# Side-chain changes in a minibinder against an Apple domain-containing protein

The starting design is a 66-residue minibinder that lays its first strand alongside a strand of its target, an Apple domain-containing protein from unclassified Leptolyngbyaceae. All structures and binding outcomes here are computed, not measured.

Target: MAILSFSLLATANPSFVIEFRTDRAGMDYNRFTVNSMEECLNACQRDSQCQAFTYVSPGYQPPDLNNQSPICWLKDGVPSAARRTGMISGVRQ

Starting binder: MDDDDDDYERLRIIITQLNGSRWRYELQLIYKNGTTTTITIDVDSDDLPPLDDDAEDLFRRFARRL

Modelled complex:
Amino acid sequence: MAILSFSLLATANPSFVIEFRTDRAGMDYNRFTVNSMEECLNACQRDSQCQAFTYVSPGYQPPDLNNQSPICWLKDGVPSAARRTGMISGVRQ
Amino acid sequence: MDDDDDDYERLRIIITQLNGSRWRYELQLIYKNGTTTTITIDVDSDDLPPLDDDAEDLFRRFARRL
Repeated sequence: MAILSFSLLATANPSFVIEFRTDRAGMDYNRFTVNSMEECLNACQRDSQCQAFTYVSPGYQPPDLNNQSPICWLKDGVPSAARRTGMISGVRQ
Repeated sequence: MDDDDDDYERLRIIITQLNGSRWRYELQLIYKNGTTTTITIDVDSDDLPPLDDDAEDLFRRFARRL
């Protein structure tokens, strides 16, 4: 009986619970511009240290940031949630 | 009328990137009695509008039609 090669078994990507109108401030280890929330989720899933992300729509960052493009914040923990328009958080499961 | 009988109390949205352009959206309907129903939608990223605050309302309306 032939054993199926492990190269034929795809490892499942982690899932994320998506929280609309939600900020999770703090525990940031990286930030960068993205074009969509999905790009932020993709970046977090590729990095095993990333436990959560917050995606911020243009114009919703603090005033001291140039927020002309969406910004992705990657987090190495899961900060407390706060209701916030223009922000989408995701928590790695 | 009592919306609790036929309506969910909470919607949880779970997203998994299956591969490059393939995405799984799991709409988890949670009822007051603690039972859950999960609706799974697999899509190509090109077939969905950008996810923003308005998308939550769209998902809620979609789930109520099922």

Binder I13 and I15 pair through their backbones with target I18 and F16, and their side chains cover target F20, I18 and L41. Binder W23 and L51 lean on the target helix bearing M37, E38 and L41. The binder's helix rests on target F20, with its E56 and D57 forming salt bridges to target R21.

## Trial 1: I15L/L48P/L51I/A55P

Upon I15L/L48P/L51I/A55P, the complex is predicted to form more readily. The pose shifts: binder L15 extends its backbone pairing to target S15 and packs against F16, while binder I51 adds target F20 to its helix contacts. Neither proline touches the target steadily. Better hydrophobic fit may contribute, though no change is isolated. All four carry forward as the running best.

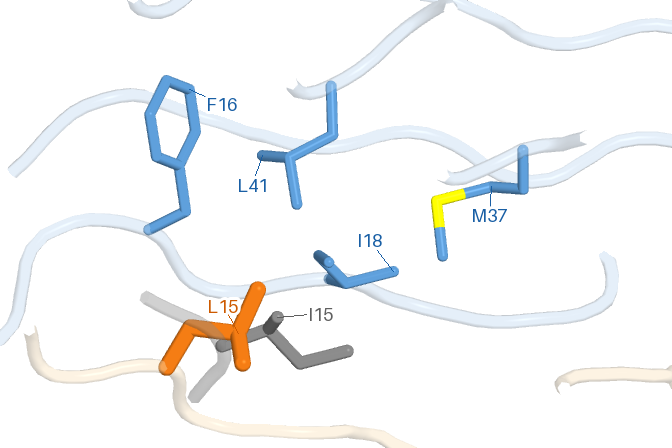
I15L near target F16, I18, M37 and L41, with the old side chain gray, the new orange and the target blue. In every panel, a dashed line is a polar contact in that particular model; the text goes by what most predictions agree on, which may be fewer bonds.

## Trial 2: Y8F/I13W/L58T

With Y8F/I13W/L58T on the binder, predicted binding falls far below the running best. No reliable pose emerges. Binder Y8 loses the hydroxyl that could hydrogen-bond to target R21, and both I13 and L58 had packed on target F20, where tryptophan may be too bulky and threonine too polar.

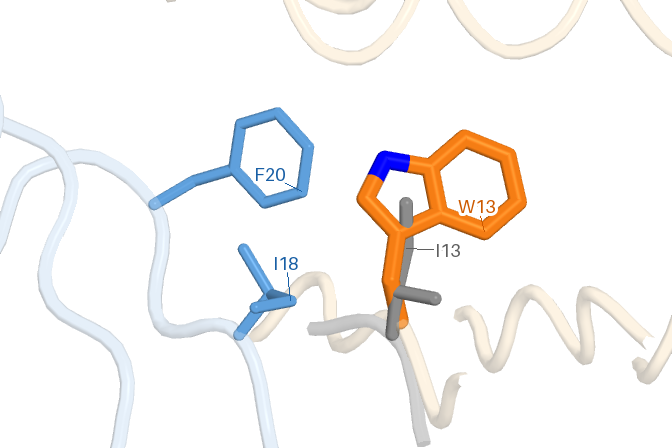
I13W beside target I18 and F20.

## Trial 3: R12Q/D53W

The binder carrying R12Q/D53W is predicted to badly underperform the running best. Binder R12 had lain against target E19, and D53 against target F20. Both charges go and a large ring enters the loop, but without a dependable pose the cause stays open.

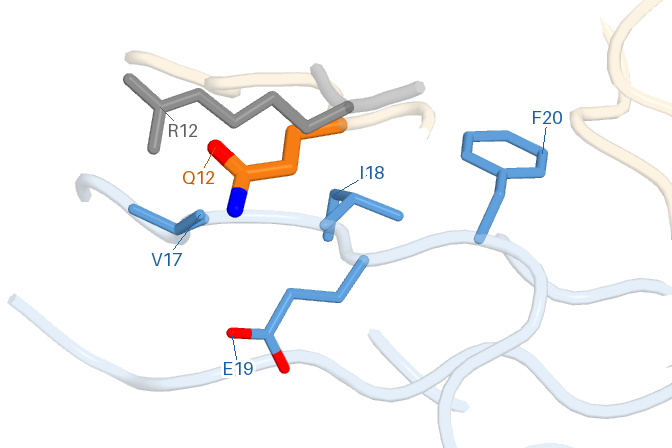
R12Q near target V17, I18, E19 and F20.

## Trial 4: I14R/T16S/L18F/D52A

What I14R/T16S/L18F/D52A does to predicted binding is reduce it sharply. The binder finds no convincing placement. Its I14 and T16 had packed on target P14, and replacing these strand-favoring, β-branched residues may weaken both strand and packing.

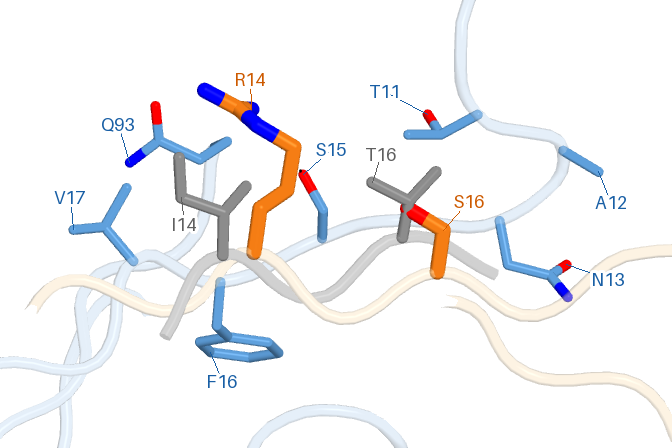
T16S and I14R along target T11 to V17.

## Trial 5: Y8N/I13F/L15G

If Y8N/I13F/L15G is introduced, binding is expected to weaken greatly. Again the pose is unresolved. Glycine removes the side chain that covered target F16, I18 and L41 and probably loosens the strand, while phenylalanine may crowd target F20.

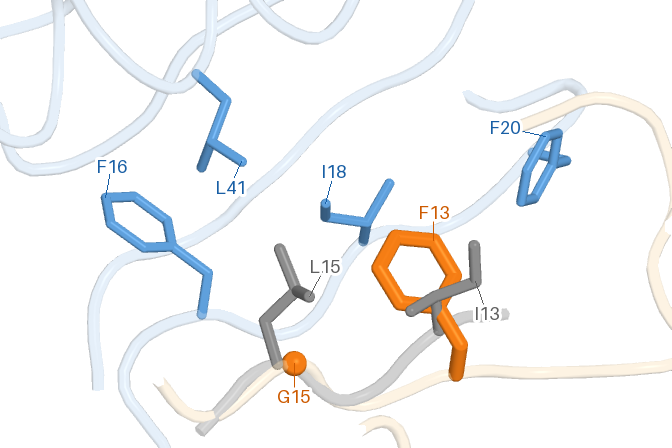
L15G and I13F, laid onto the earlier pose, near target F16, I18, F20 and L41.

## Trial 6: E9D/R12I/I13L

Provided E9D/R12I/I13L is present, the binder's modelled hold tightens. Binder D9 keeps the backbone hydrogen bond and salt bridge to target R83. Binder L13 stays paired and now packs on target I18 as well as F20. Binder I12 only grazes the target, so any benefit there may lie in stabilizing the strand. This becomes the running best.

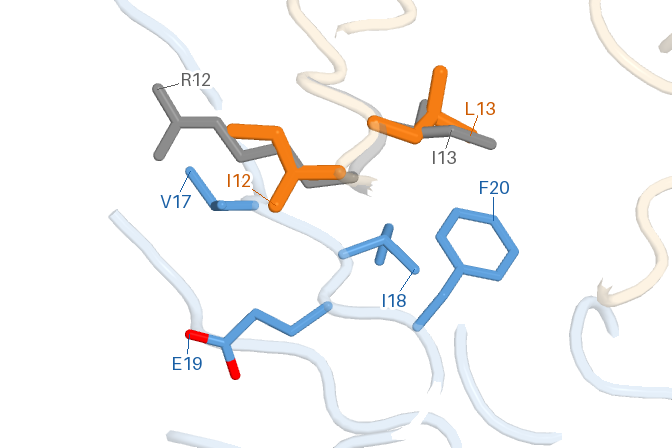
I13L and R12I opposite target V17, I18, E19 and F20.

## Trial 7: L18I/I51E

Upon L18I/I51E, the complex is predicted to form far less readily. No trustworthy pose remains. Binder L18 made little contact, but I51 sat on target F20 and M37, a greasy patch near acidic E38 that likely suits glutamate poorly.

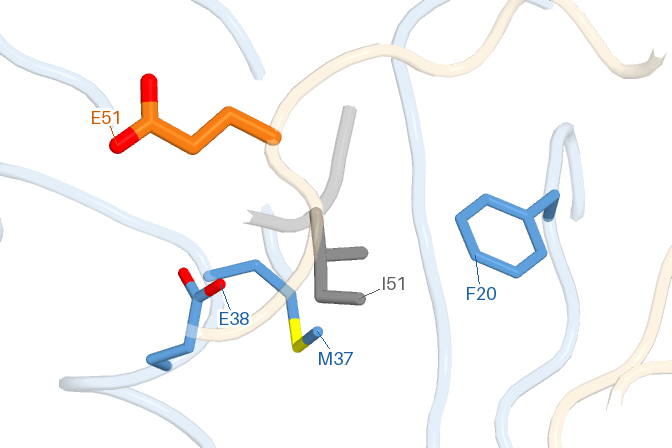
I51E, laid onto the earlier pose, near target F20, M37 and E38.

## Trial 8: L11V/D57E

With L11V/D57E on the binder, predicted binding goes up. Valine keeps leucine's backbone pairing and packing with target F20, and binder 57 has no steady contact either way. Elsewhere, binder D4 gains a salt bridge to target R21 and a hydrogen bond to target T85, so the benefit may be indirect. Both changes join the running best.

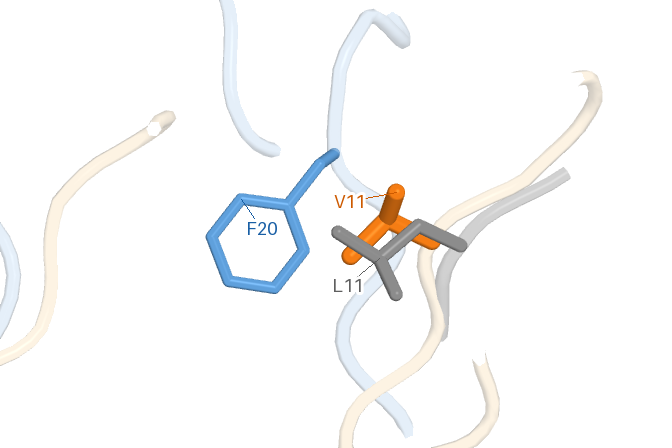
L11V against target F20.

## Trial 9: V11E/N19S/Y25M/I51L

The binder carrying V11E/N19S/Y25M/I51L is predicted to underperform the running best. Binder E11 stays paired and forms salt bridges to target R21 and R83, but binder D4 loses its hold on target R21 and T85, and L51 misses target F20. Binder 19 and 25 stay off the interface. The new salt bridges may merely displace an existing one.

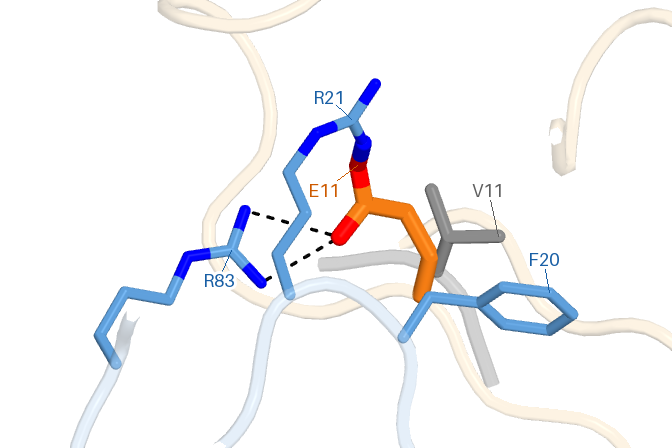
V11E among target F20, R21 and R83.

## Trial 10: D3K/V11I/L18W/I51R

What D3K/V11I/L18W/I51R does to modelled binding is cut it severely. The binder has no settled position. Arginine might seem a partner for target E38, but it replaces the isoleucine covering target F20 and M37, and lysine brings positive charge toward an already basic region. Either could hurt.

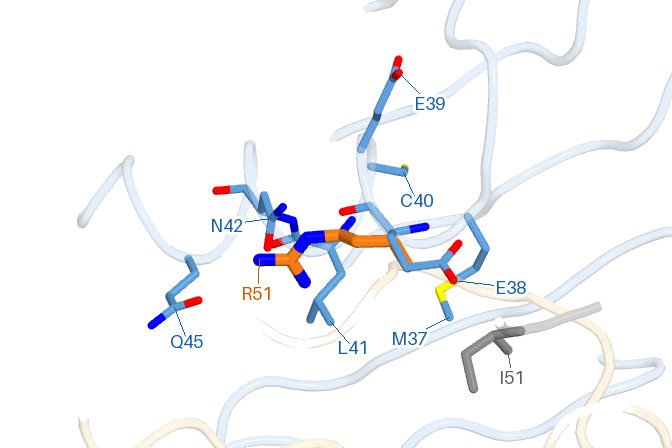
I51R, laid onto the earlier pose, beside the target helix from M37 to Q45.

## Trial 11: I12W/L15Q

If I12W/L15Q is introduced, binding is expected to weaken greatly. Binder W12 gains packing on target E19. Binder Q15 retains its backbone hydrogen bonds but no longer packs on target I18 and L41, and binder D4 slips from target T85. Pairing alone seems insufficient without a hydrophobic side chain here.

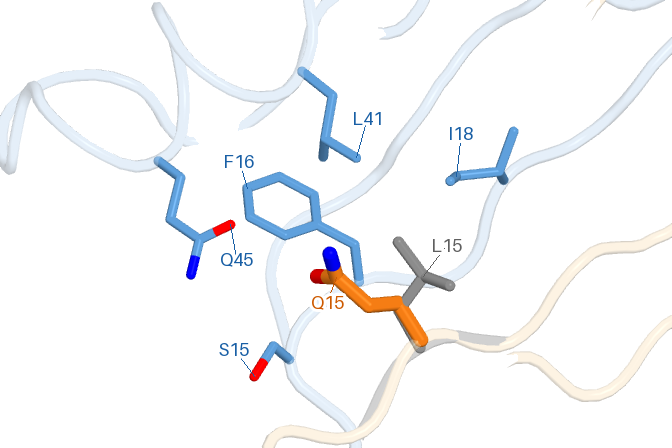
L15Q near target S15, F16, I18, L41 and Q45.

## Trial 12: R10E/T16S/L18F/I51N

Provided R10E/T16S/L18F/I51N is present, the binder's predicted hold loosens drastically. No credible pose is found. Reversing the charge at binder 10 should relieve repulsion from target R83, but any gain may be swamped by polar asparagine at 51 or by trimming binder T16 from target P14.

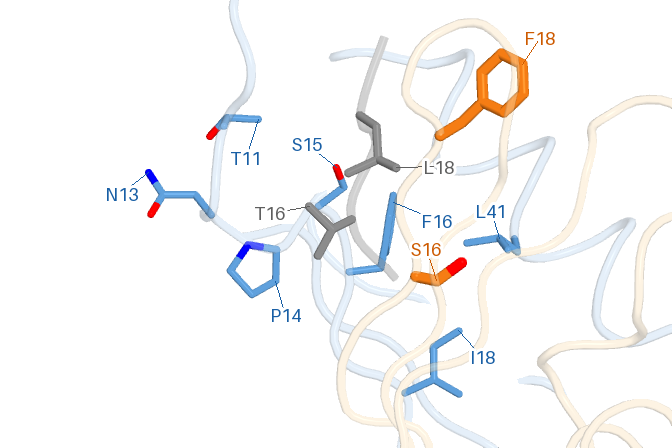
T16S and L18F, laid onto the earlier pose, near target N13, P14, S15 and F16.

## Trial 13: D3N/D9V/Q17V

Upon D3N/D9V/Q17V, the complex is predicted to form much less readily. The pose shifts, and binder 17 moves its backbone hydrogen bond from target S15 to N13. Binder V9 loses aspartate's bonds to target R83, and binder D4 releases target R21 and T85. Losing these acidic anchors is a plausible cause.

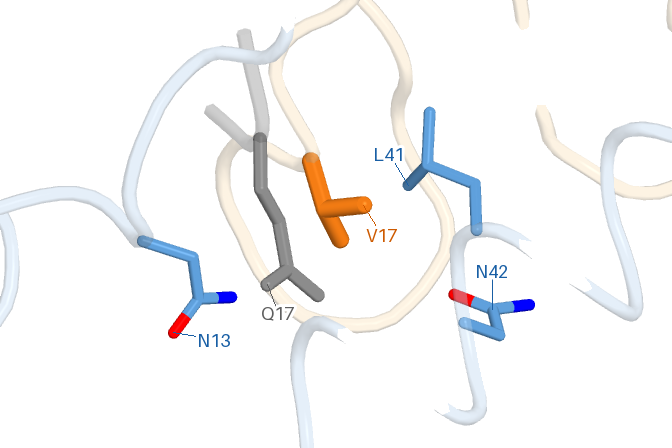
Q17V, with the old binder laid onto the new pose, near target N13, L41 and N42.

## Trial 14: L13I/I14L

With L13I/I14L on the binder, predicted binding drops steeply. No firm pose survives. Binder L13 had packed on target I18, and I14 on target P14. Branching may matter, but earlier designs docked with isoleucine at 13, and the contacts do not explain so large a loss.

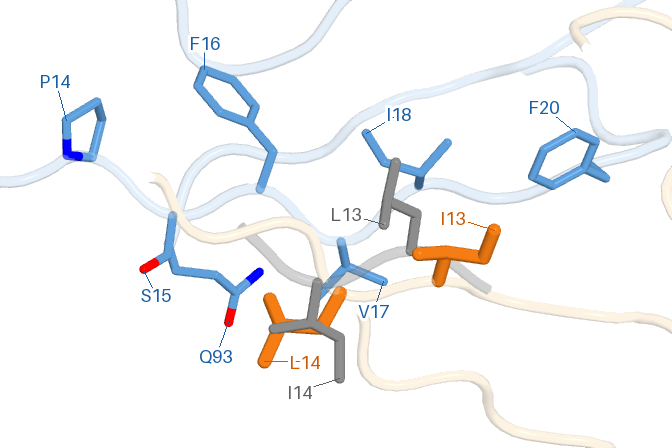
L13I and I14L along target P14 to I18 and F20.

## Trial 15: I51H/D53W

The binder carrying I51H/D53W is predicted to fall far short of the running best. Binder H51 loses steady contact, and W53 takes over target M37 and E38, abandoning aspartate's contact with target F20 and salt bridge to R21. The ring is apparently a poor substitute for both.

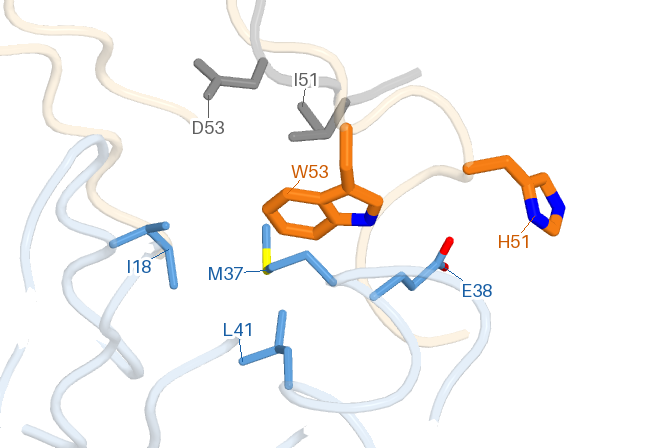
D53W and I51H, with the old binder laid onto the new pose, near target I18, M37, E38 and L41.

## Trial 16: R10W/P55D/L58V

What R10W/P55D/L58V does to computed binding is lower it greatly. Binder W10 packs on target E19 and hydrogen-bonds to T22, binder D55 forms a salt bridge to target R21, and binder V58 still reaches target F20. However, binder D4 loses target R21 and T85, perhaps through competition between the aspartates.

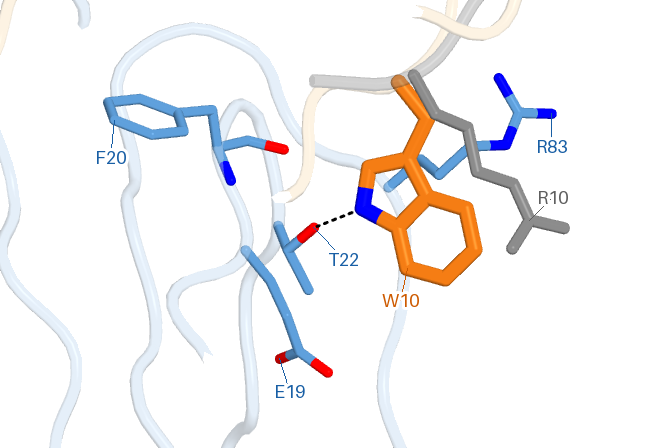
R10W near target E19, F20, T22 and R83.

## Trial 17: D3S/W23G/I51L/P55M

If D3S/W23G/I51L/P55M is introduced, binding is expected to weaken greatly. The pose is uncertain. Glycine removes the ring that lay on target S15 and Q45 and may destabilize the binder's second strand. Leucine at 51 has docked before, so it is unlikely to be the whole explanation.

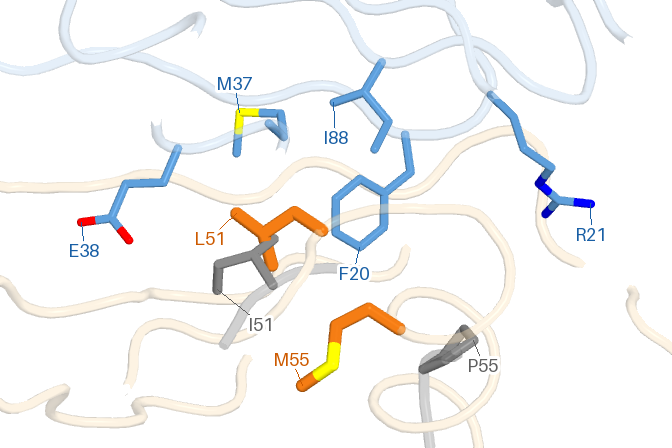
I51L and P55M near target F20, R21, M37, E38 and I88.

## The best design

The best overall is the design from trial 8, combining E9D/L11V/R12I/I13L/I15L/L48P/L51I/A55P/D57E. It is predicted to bind far better than the start, with a confidently modelled interface.

Final binder: MDDDDDDYDRVILILTQLNGSRWRYELQLIYKNGTTTTITIDVDSDDPPPIDDDPEELFRRFARRL

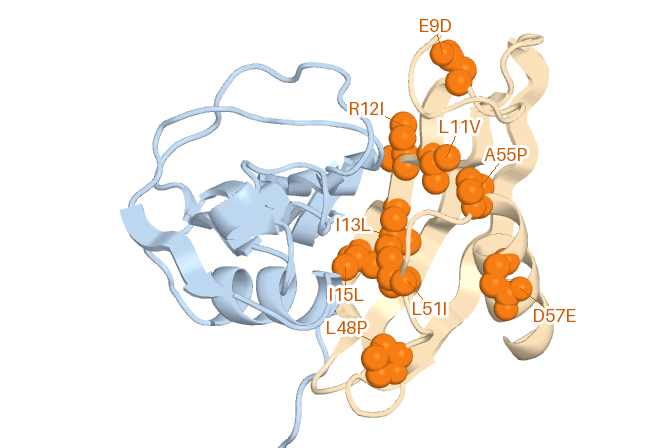
The final complex, target pale blue and binder pale orange, with side chains that differ from the start as orange spheres.

## What this target wants

The predictions favor a binder strand paired with the target's S15 to F20 stretch and lined with aliphatic side chains: binder V11 on target F20, L13 on target I18, and L15 on target I18 and L41. Binder I14 and T16 cover target P14, and W23 lies on target S15 and Q45. Isoleucine at binder 51 spans target F20 and M37, with binder L58 also on F20. Around this core, they favor acids at binder 4 and 53 for target R21, and at 9 for target R83.

They disfavor aromatics at binder 13, glycine or glutamine at 15, polar or charged residues at 51, tryptophan at 53, and new salt bridges that cost binder D4 its contacts. Every trial combined changes, so these preferences are inferred from patterns across variants.